# Nanobody mutants against a putative nucleic acid-binding Zn ribbon protein

The target, a putative nucleic acid-binding Zn ribbon protein from Desulfobacterales: MSRPRYRNEQFSHISDVLSALVGQLRRESHSDLSRIQQIWQSILDPVLAENSRPAALKNDVLLVHVASSTVTQQMRFLTPGVIEQINRVMGEGRIRRIHYKIGTVSSSADS

The starting nanobody binder, numbered sequentially along its chain: DVQLVESGGGLVQPGGSLRLSCAASGRISSILIMGWFRQAPGKAREFVVAINLRGETEDAVSLEGRFTISRDNAKNTVYLQINSLRPEDTAVYYCASISVLRRFNVGSPSSYDYWGQGTLVTVSS

Backbone model:
């Protein structure tokens, strides 16, 4: 899936263009993690999604908290598919690597 | 939808080798994992081997490494190389693919979204 190409809106003033670009870059870093978190359960089987959570994004490396080291082992073979599914939404090359760490996961604990 | 078509089955002698092919068409960009299963007469469908987008493979331990999967991305085709064929390898071999990650276990048929119709391999005694 290609990157979005509809963001080349023109601004009528150079300082407005520069300000919008800087704001966009800052918002995109923060909102990219939030967007990945929002789609996590829709791109993965519920069992995988309940045992894992995207926790941080630094450049093109996604940190995913997992419930146990067993989940890490099970996710290893699946990781290239997970990256591909994220990048279909976020843009080609947005995520290059996932790092797994045992940590708190956001379970769907409505109870 | 994804369509999978296996080919390359046939009659072979014990100790021989055979290469099966599985051509994928349709929404092939959705494919995350491709795998091979087999079903001998009167038995359940059995996991053989799978390959992910990075080219890493996972195989059934009981098959002792005699089965190797490979992929040609330019042709949207995966292959199953079967070596040192034995009469117990006689089965219908199925190609399968995953477009939605459903479970941790890629050795389970329920993890696979699309299936080919199968190709028969017969190993003469």
């Amino acid at each position: 899936m290609s990157r979005p190409r509809y963001r080349n809106e023109q601004f009528s003033h150079i300082s407005d263009v520069l300000s919008a670009l800087v704001g966009q870059l800052r918002r995109e870093s923060h909102s990219d993690l939030s967007r990945i978190q929002q789609i996590w359960q829709s791109i993965l089987d519920p069992v995988l999604a309940e045992n894992s959570r995207p926790a941080a994004l630094k450049n093109d490396v996604l940190l995913v908290h997992v419930a146990s080291s067993t989940v890490t082992q099970q996710m290893r073979f699946l990781t290239p598919g997970v990256i591909e599914q994220i990048n279909r939404v976020m843009g080609e090359g947005r995520i290059r690597r996932i790092h797994y760490k045992i940590g708190t996961v956001s379970s769907s604990a409505d109870s | 939808d994804v369509q999978l078509v296996e080919s390359g089955g046939g009659l072979v002698q014990p100790g021989g080798s055979l290469r099966l092919s599985c051509a994928a068409s349709g929404r092939i960009s959705s494919i995350l994992i491709m795998g091979w299963f087999r079903q001998a007469p009167g038995k359940a469908r059995e996991f053989v081997v799978a390959i992910n987008l990075r080219g890493e493979t996972e195989d059934a331990v009981s098959l002792e490494g005699r089965f190797t999967i490979s992929r040609d991305n330019a042709k949207n085709t995966v292959y199953l190389q079967i070596n040192s064929l034995r009469p117990e390898d006689t089965a219908v071999y199925y190609c399968a693919s995953i477009s939605v990650l459903r479970r941790f276990n890629v050795g389970s048929p329920s993890s696979y979204d699309y299936w080919g119709q199968g190709t028969l391999v017969t190993v003469s005694s």

All structures and outcomes described here are computed predictions, and no affinity has been measured.

## p.Leu32Phe

In the p.Leu32Phe mutant, predicted recognition of the target is poorer than in the starting design. Binder Leu32, in CDR1, rests against Gly81, Glu84 and Gln85 on a target helix. Phenylalanine reaches the same residues, so the contacts do not explain the decline, although a rigid ring may fit this surface less well. The starting sequence remains the working design.

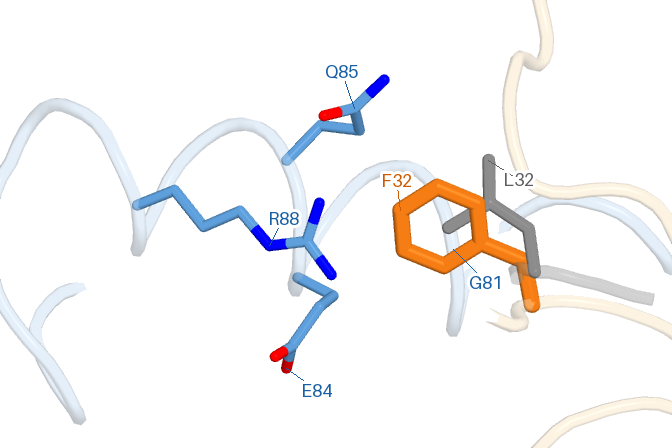
p.Leu32Phe beside target Gly81, Glu84, Gln85 and Arg88, with the old side chain gray, the new one orange and target residues blue. The close-ups each come from a single predicted structure, whose polar contacts are dashed; only those that persist from model to model count as bonds in the text.

## p.Ser29Tyr

In silico, the affinity of p.Ser29Tyr declines sharply relative to the working design. Binder Ser29, in CDR1, hydrogen-bonds through its backbone to target Arg88. With tyrosine, the complex cannot be modelled reliably. Because tyrosine offers the same backbone groups, its bulk or an altered loop shape is the likelier cause.

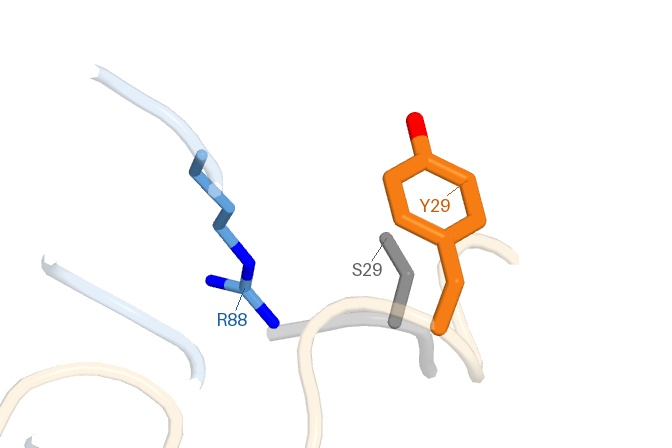
p.Ser29Tyr with target Arg88.

## p.Ser29Ala/p.Leu32Gly

The prediction for p.Ser29Ala/p.Leu32Gly is, in short, much worse. These CDR1 positions normally meet target Arg88 and the Gly81, Glu84 and Gln85 patch, respectively, but the mutant has no dependable binding geometry. Glycine removes leucine's nonpolar surface and may loosen the loop, while alanine removes a hydroxyl. Either could be responsible.

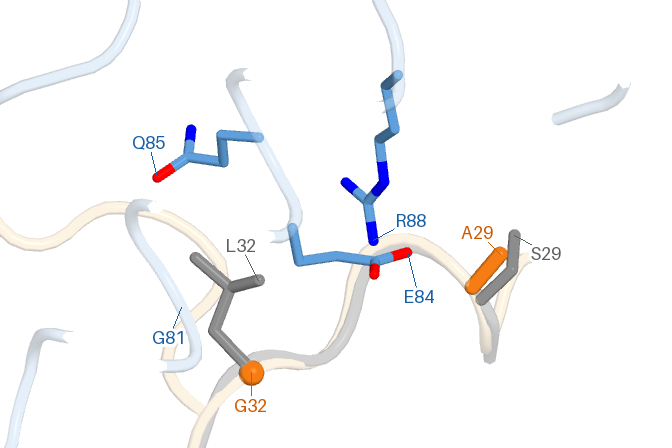
p.Ser29Ala/p.Leu32Gly laid onto the earlier pose, with target Gly81, Glu84, Gln85 and Arg88.

## p.Ser30Ala/p.Leu53Ile/p.Arg102Gly/p.Phe104Tyr

With p.Ser30Ala/p.Leu53Ile/p.Arg102Gly/p.Phe104Tyr, modelled recognition is poorer than in the working design. In CDR1, Ala30 turns a marginal contact with target Arg88 into a backbone hydrogen bond. In CDR2, Ile53 keeps target Pro80 but loses Glu84. In CDR3, Gly102 grazes target Ser42 to Leu44 instead of Asp45, and Tyr104 lies on Leu78 rather than Leu48 and Gln74. The lost packing may outweigh the new bond, but no replacement is isolated.

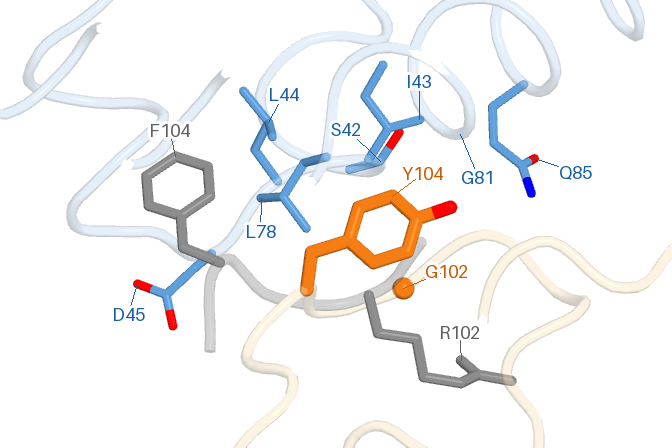
p.Arg102Gly and p.Phe104Tyr with target Ser42 to Asp45 and Leu78, the old binder laid onto the new pose.

## p.Glu56Asp/p.Arg102Asn/p.Asn105Ser/p.Val106Ile

The computed affinity of p.Glu56Asp/p.Arg102Asn/p.Asn105Ser/p.Val106Ile improves over the working design. In CDR2, Asp56 settles against target Phe77, which glutamate only brushed, and binder Asn52 gains contact with Pro80. In CDR3, Ile106 keeps valine's contact with Phe77 using a slightly larger nonpolar side chain. Asn102 skims target Ser42 to Pro46, where arginine skimmed only Asp45, and position 105 still has no lasting contact. Closer enclosure of the Phe77 ring is a plausible shared cause. All four replacements enter the working design.

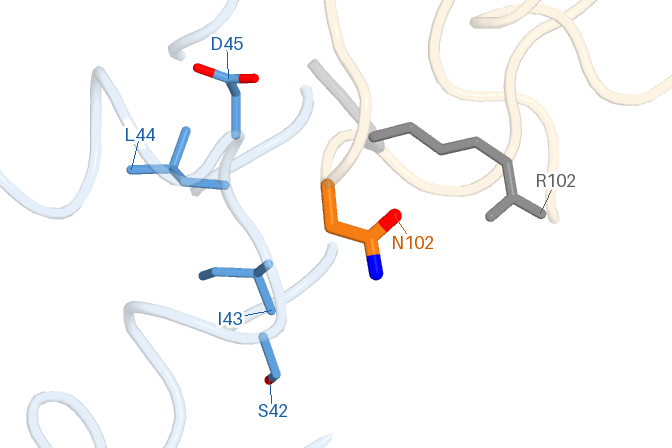
p.Arg102Asn with target Ser42 to Asp45, the old binder laid onto the new pose.

## p.Arg54Asp

In a word, the prediction for p.Arg54Asp is neutral. Both side chains at this CDR2 position lie against target Pro80, and binder Leu101 gains a backbone hydrogen bond to target Gln85. Tolerance of a charge reversal suggests that the sign of the charge matters little here, despite the nearby target Arg76. Arg54 is retained.

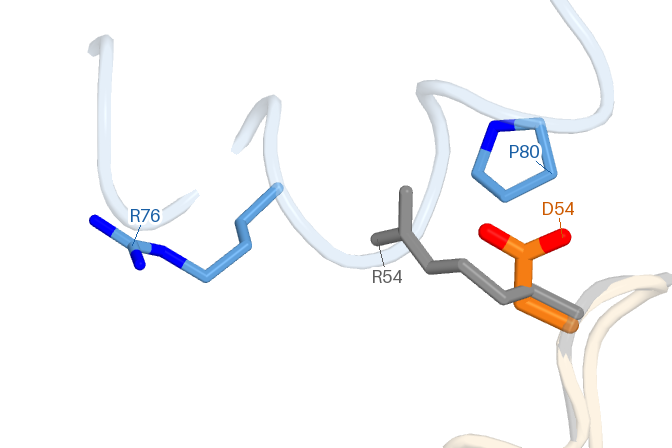
p.Arg54Asp with target Arg76 and Pro80.

## p.Ser99Glu/p.Arg103Leu

In the p.Ser99Glu/p.Arg103Leu mutant, predicted recognition is far poorer than in the working design. Glu99 gives up serine's faint contacts with target Gln85 and Arg88 and forms no salt bridge. Leu103 makes a main-chain hydrogen bond with target Asp45, which arginine only grazed, while binder Leu101 loses its own bond to Asp45 and its contact with Leu78. CDR3, which holds both replacements, appears to shift unfavorably.

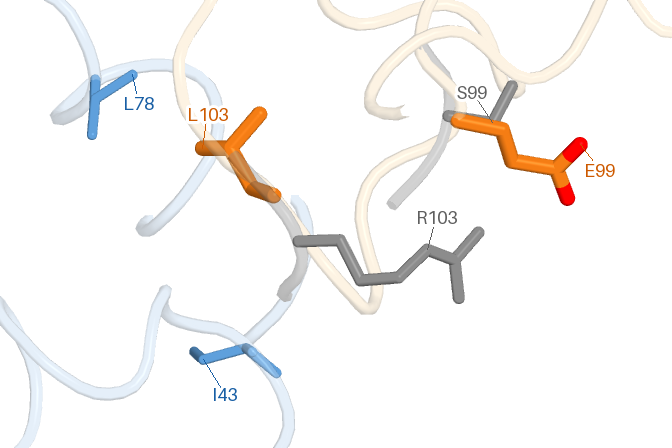
p.Ser99Glu/p.Arg103Leu with target Ile43 and Leu78, the old binder laid onto the new pose.

## p.Asp113Asn

In silico, the affinity of p.Asp113Asn declines relative to the working design. Neither residue at this late CDR3 position touches the target consistently, so the contacts offer no explanation. The negative charge may help support the loop, and Asp113 stays.

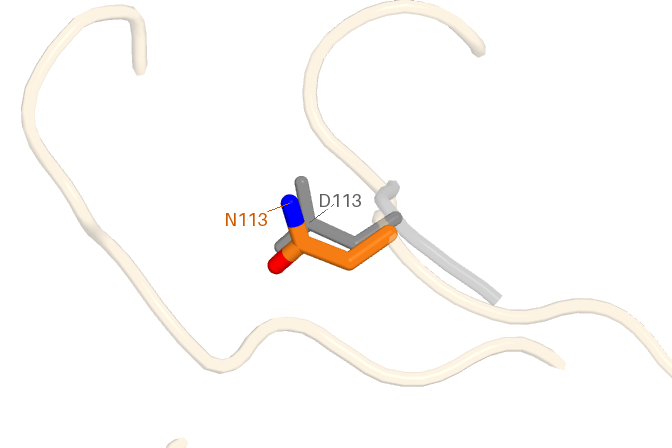
p.Asp113Asn, with no target residue close enough to be drawn.

## p.Ala50Gly/p.Ile51Leu/p.Thr57Ile/p.Leu101Phe

For p.Ala50Gly/p.Ile51Leu/p.Thr57Ile/p.Leu101Phe, the computed verdict is much worse, and the placement of the binder becomes uncertain. In the working design, CDR2 Ala50 lies against target Phe77, with Ile51 and Thr57 at its fringe. CDR3 Leu101 covers target Leu78, Gly81, Val82 and Gln85 and shares a main-chain hydrogen bond with Asp45. Removing a methyl group beside Phe77 or crowding a ring against the helix could each be costly.

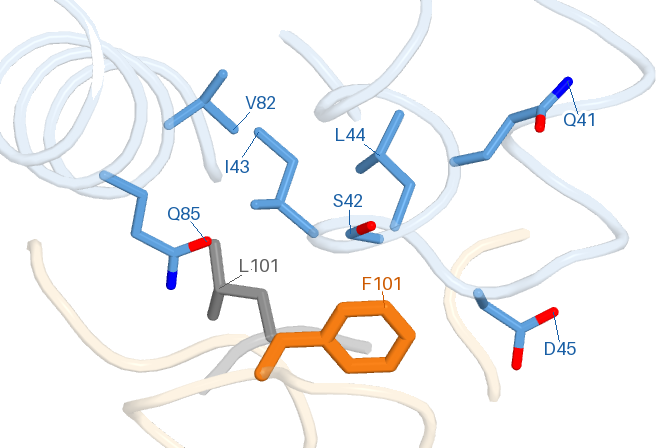
p.Leu101Phe with target Gln41 to Asp45, Val82 and Gln85.

## p.Ile106Trp

With p.Ile106Trp, modelled recognition is far poorer than in the working design. Valine and isoleucine at this CDR3 position both sit against target Phe77, whereas tryptophan yields no trustworthy complex. The space beside the ring probably accepts a compact aliphatic group but not an indole.

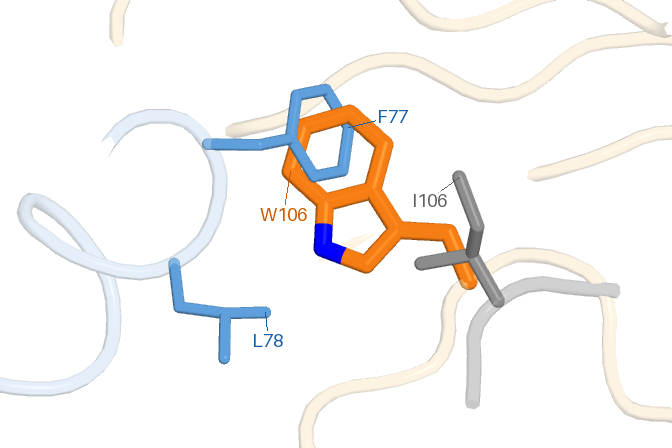
p.Ile106Trp laid onto the earlier pose, with target Phe77 and Leu78.

## p.Leu101Ile/p.Asn102Lys

The predicted affinity of p.Leu101Ile/p.Asn102Lys is on par with the working design. In CDR3, Ile101 keeps target Leu78, Gly81 and Gln85, loses Val82 and adds a backbone hydrogen bond to Gln85. The main-chain bond with target Asp45 passes from position 101 to Lys102. Binder Phe104 moves from Leu78 to Leu48 and Gln74, and binder Asn52 leaves Pro80. These exchanges appear to balance, and neither replacement is kept.

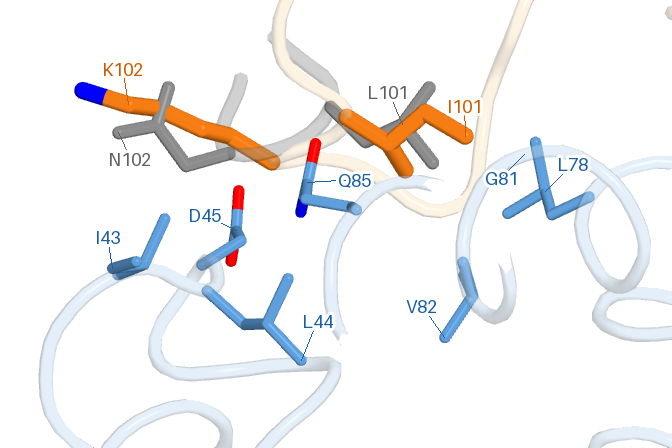
p.Leu101Ile/p.Asn102Lys with target Asp45, Leu78, Gly81, Val82 and Gln85.

## p.Ile33Leu/p.Glu58Thr/p.Leu101His/p.Arg103Val

Put briefly, p.Ile33Leu/p.Glu58Thr/p.Leu101His/p.Arg103Val is predicted to be much worse, with no credible docked arrangement. Binder Ile33 in CDR1 and Glu58 in CDR2 both normally adjoin target Phe77. In CDR3, histidine puts a polar ring where Leu101 meets target Leu78 and Val82, and valine replaces an arginine lightly touching Asp45. Disturbing both nonpolar patches may be too much, though individual effects are unresolved.

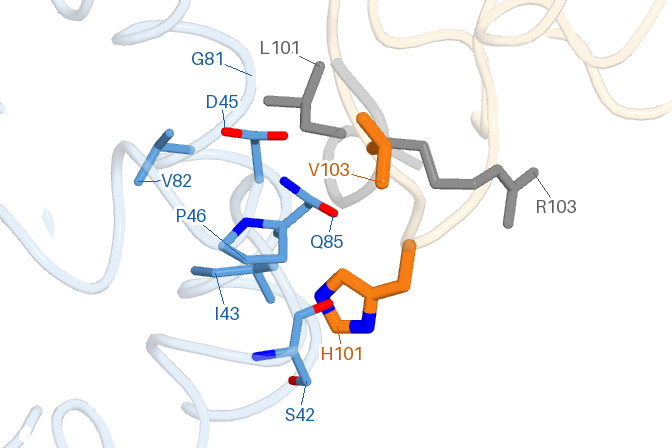
p.Leu101His and p.Arg103Val laid onto the earlier pose, with target Asp45, Gly81, Val82 and Gln85.

## p.Ser99Val

In the p.Ser99Val mutant, predicted recognition improves over the working design. Ser99 only brushes target Gln85 and Arg88, whereas Val99 hydrogen-bonds to Arg88 through its backbone. Binder Leu101 gains contact with target Ile43 and a backbone bond to Gln85, and binder Arg103 pairs its main chain with that of Ser42. The binder also loses the Ser29 bond to Arg88, the Leu32 contact with Gln85 and the Asn52 contact with Pro80. Valine's β-branching favors an extended backbone and may set CDR3 in a more suitable shape. Val99 joins the working design.

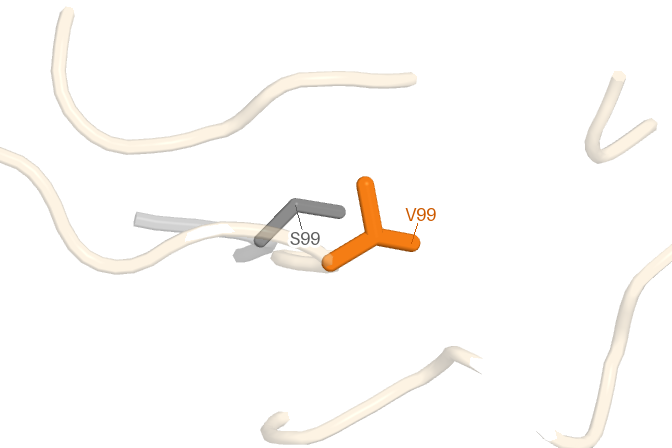
p.Ser99Val, with no target residue close enough to be drawn.

## p.Ile98Val/p.Asn102Glu

In silico, the affinity of p.Ile98Val/p.Asn102Glu improves over the working design. Neither CDR3 replacement changes its own contacts: position 98 has no persistent partner, and position 102 still skims target Ser42 and Ile43. Elsewhere, binder Leu32 gains packing against target Arg88, Leu53 against Glu84 and Leu101 against Gln85. The benefit therefore seems indirect, perhaps from closer seating along the helix. Both replacements are carried forward.

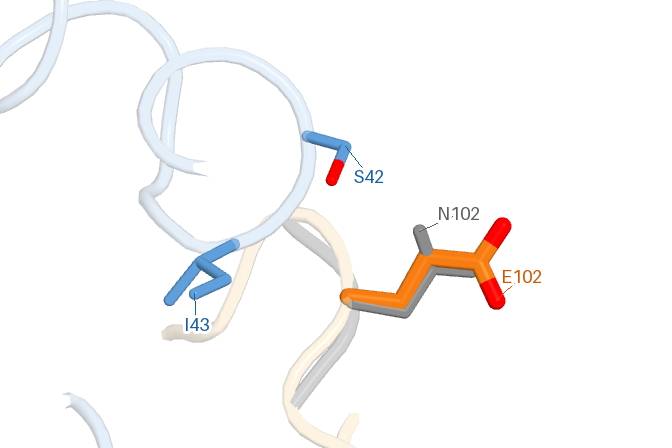
p.Asn102Glu with target Ser42 and Ile43.

## p.Ser30Thr/p.Ile33Arg/p.Leu101Asn/p.Glu102Ser

The modelled outcome of p.Ser30Thr/p.Ile33Arg/p.Leu101Asn/p.Glu102Ser amounts to much worse, and no reliable complex emerges. In the working design, CDR1 Ser30 bonds through its backbone to target Arg88 and Ile33 adjoins Phe77. In CDR3, Leu101 spans target Ile43, Gly81, Val82 and Gln85, while Glu102 is peripheral. Placing arginine and asparagine against largely nonpolar surfaces is a likely cause, although neither is tested alone.

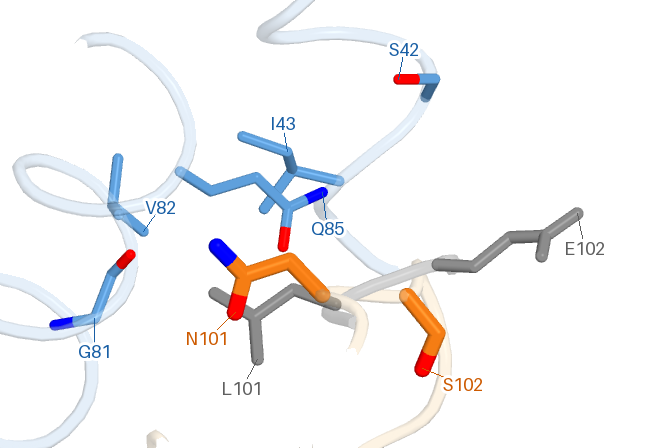
p.Leu101Asn and p.Glu102Ser laid onto the earlier pose, with target Ser42, Ile43, Gly81, Val82 and Gln85.

## p.Ile51Arg/p.Ser105Leu

With p.Ile51Arg/p.Ser105Leu, computed recognition is about equal to that of the working design. CDR2 position 51 stays at the margin of target Phe77. CDR3 Leu105 leans on target Asp45, which serine scarcely reached, but binder Ala50 loses Phe77 and Arg103 loses Pro46. A nonpolar contact with a charged loop residue probably adds little. The working design is unchanged.

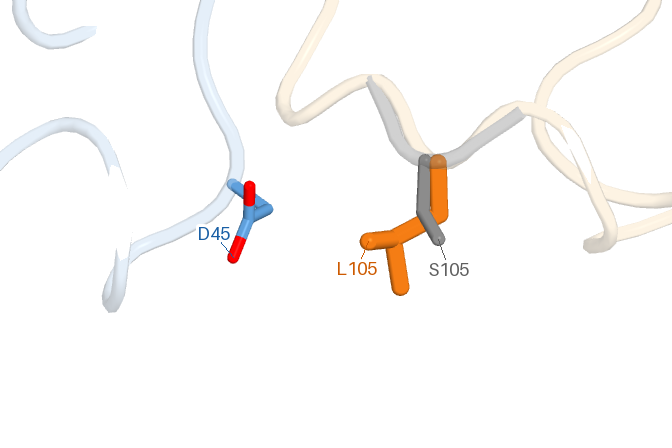
p.Ser105Leu with target Asp45.

## p.Leu32Phe/p.Arg103His

The predicted affinity of p.Leu32Phe/p.Arg103His declines relative to the working design. In CDR1, Phe32 adds target Gln85 to leucine's contacts with Gly81, Glu84 and Arg88, while binder Leu53 loses Glu84. In CDR3, His103 preserves the main-chain bonds with target Ser42 and Ile43 but rests on Ser42 instead of Pro46. The decline agrees with that of p.Leu32Phe alone, although histidine may contribute.

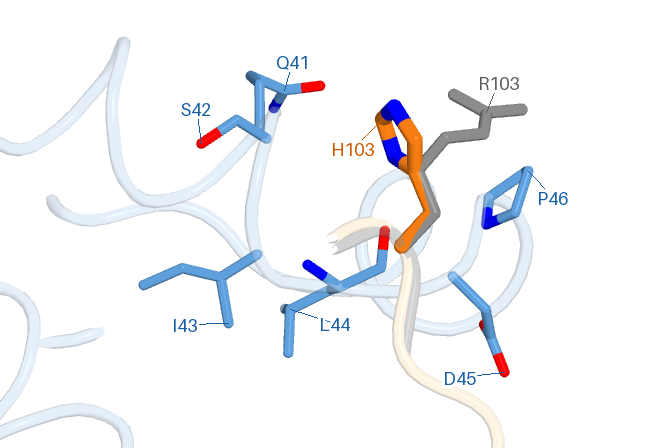
p.Arg103His with target Gln41 to Pro46.

## p.Asn52Glu/p.Leu53Gly/p.Glu58Met/p.Phe104Tyr

In short, the prediction for p.Asn52Glu/p.Leu53Gly/p.Glu58Met/p.Phe104Tyr is much worse, leaving the binding mode undefined. In the working design's CDR2, Asn52 hydrogen-bonds to the target Phe77 backbone, Leu53 covers Pro80 and Glu84, and Glu58 flanks Phe77. CDR3 Phe104 lies on target Leu78 and bonds with the Ile43 main chain. Glutamate lacks asparagine's side-chain donor and glycine cannot supply leucine's packing, so several supports may fail together.

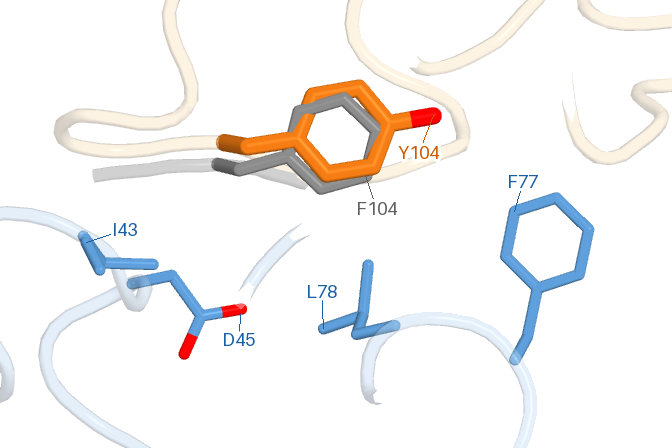
p.Phe104Tyr laid onto the earlier pose, with target Ile43, Asp45, Phe77 and Leu78.

## p.Asn52Asp/p.Arg54His

In the p.Asn52Asp/p.Arg54His mutant, predicted recognition is poorer than in the working design. In CDR2, Asp52 still touches target Phe77 but loses the hydrogen bond to its backbone and the contact with Pro80. His54 keeps Pro80, shedding both arginine's bond to the target Arg76 backbone and the like-charge proximity to that residue. Binder Ala50 also leaves Phe77. Since position 54 earlier tolerated aspartate, loss of the Asn52 amide is the likelier cause, though it is not isolated.

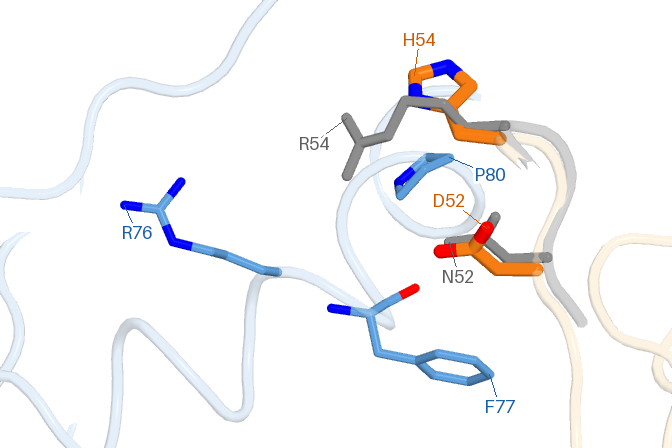
p.Asn52Asp/p.Arg54His with target Arg76, Phe77 and Pro80.

## Final design and target preferences

The best design overall carries p.Glu56Asp/p.Ile98Val/p.Ser99Val/p.Arg102Glu/p.Asn105Ser/p.Val106Ile. Its predicted binding is far better than that of the starting design, and its interface is modelled with confidence.

Final sequence: DVQLVESGGGLVQPGGSLRLSCAASGRISSILIMGWFRQAPGKAREFVVAINLRGDTEDAVSLEGRFTISRDNAKNTVYLQINSLRPEDTAVYYCASVVVLERFSIGSPSSYDYWGQGTLVTVSS

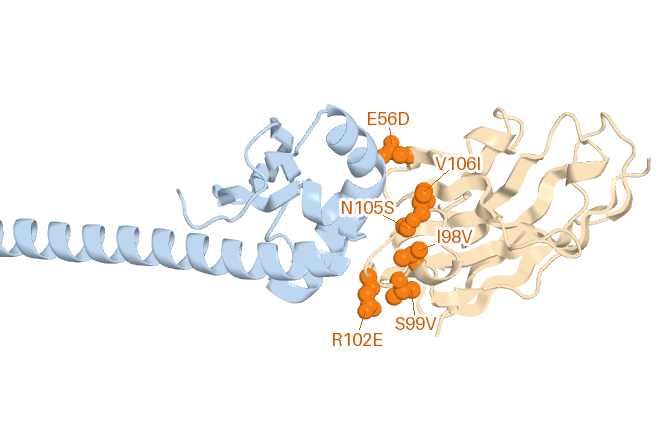
The final complex, with the target pale blue, the binder pale orange and side chains that differ from the start as orange spheres.

The predictions favor a close enclosure of target Phe77 by binder Ile33, Ala50, Glu58 and Ile106, with the Asn52 amide bonding to its backbone. Along the helix from target Pro80 to Arg88, they favor medium-sized aliphatic side chains: binder Leu32, Leu53 and Leu101, the last of which also reaches target Ile43. Binder Phe104 covers target Leu78.

The polar contacts mostly involve backbone. Binder Ser30 and Val99 engage target Arg88, while binder Arg103 and Phe104 pair with the main chain at target Ser42 and Ile43. Valine at binder position 99 is the only replacement shown to help on its own, apparently through loop shape. Positions 51, 54, 102 and 105 seem more permissive.

The predictions disfavor the large aromatic residues tried at binder positions 29, 32 and 106, as well as neutralizing Asp113. With less certainty, because the evidence comes from combined replacements, they also disfavor polar or aromatic residues at 101, arginine at 33, acidic residues at 52, tyrosine at 104, and glycine in place of the packing side chains at 32, 50 and 53.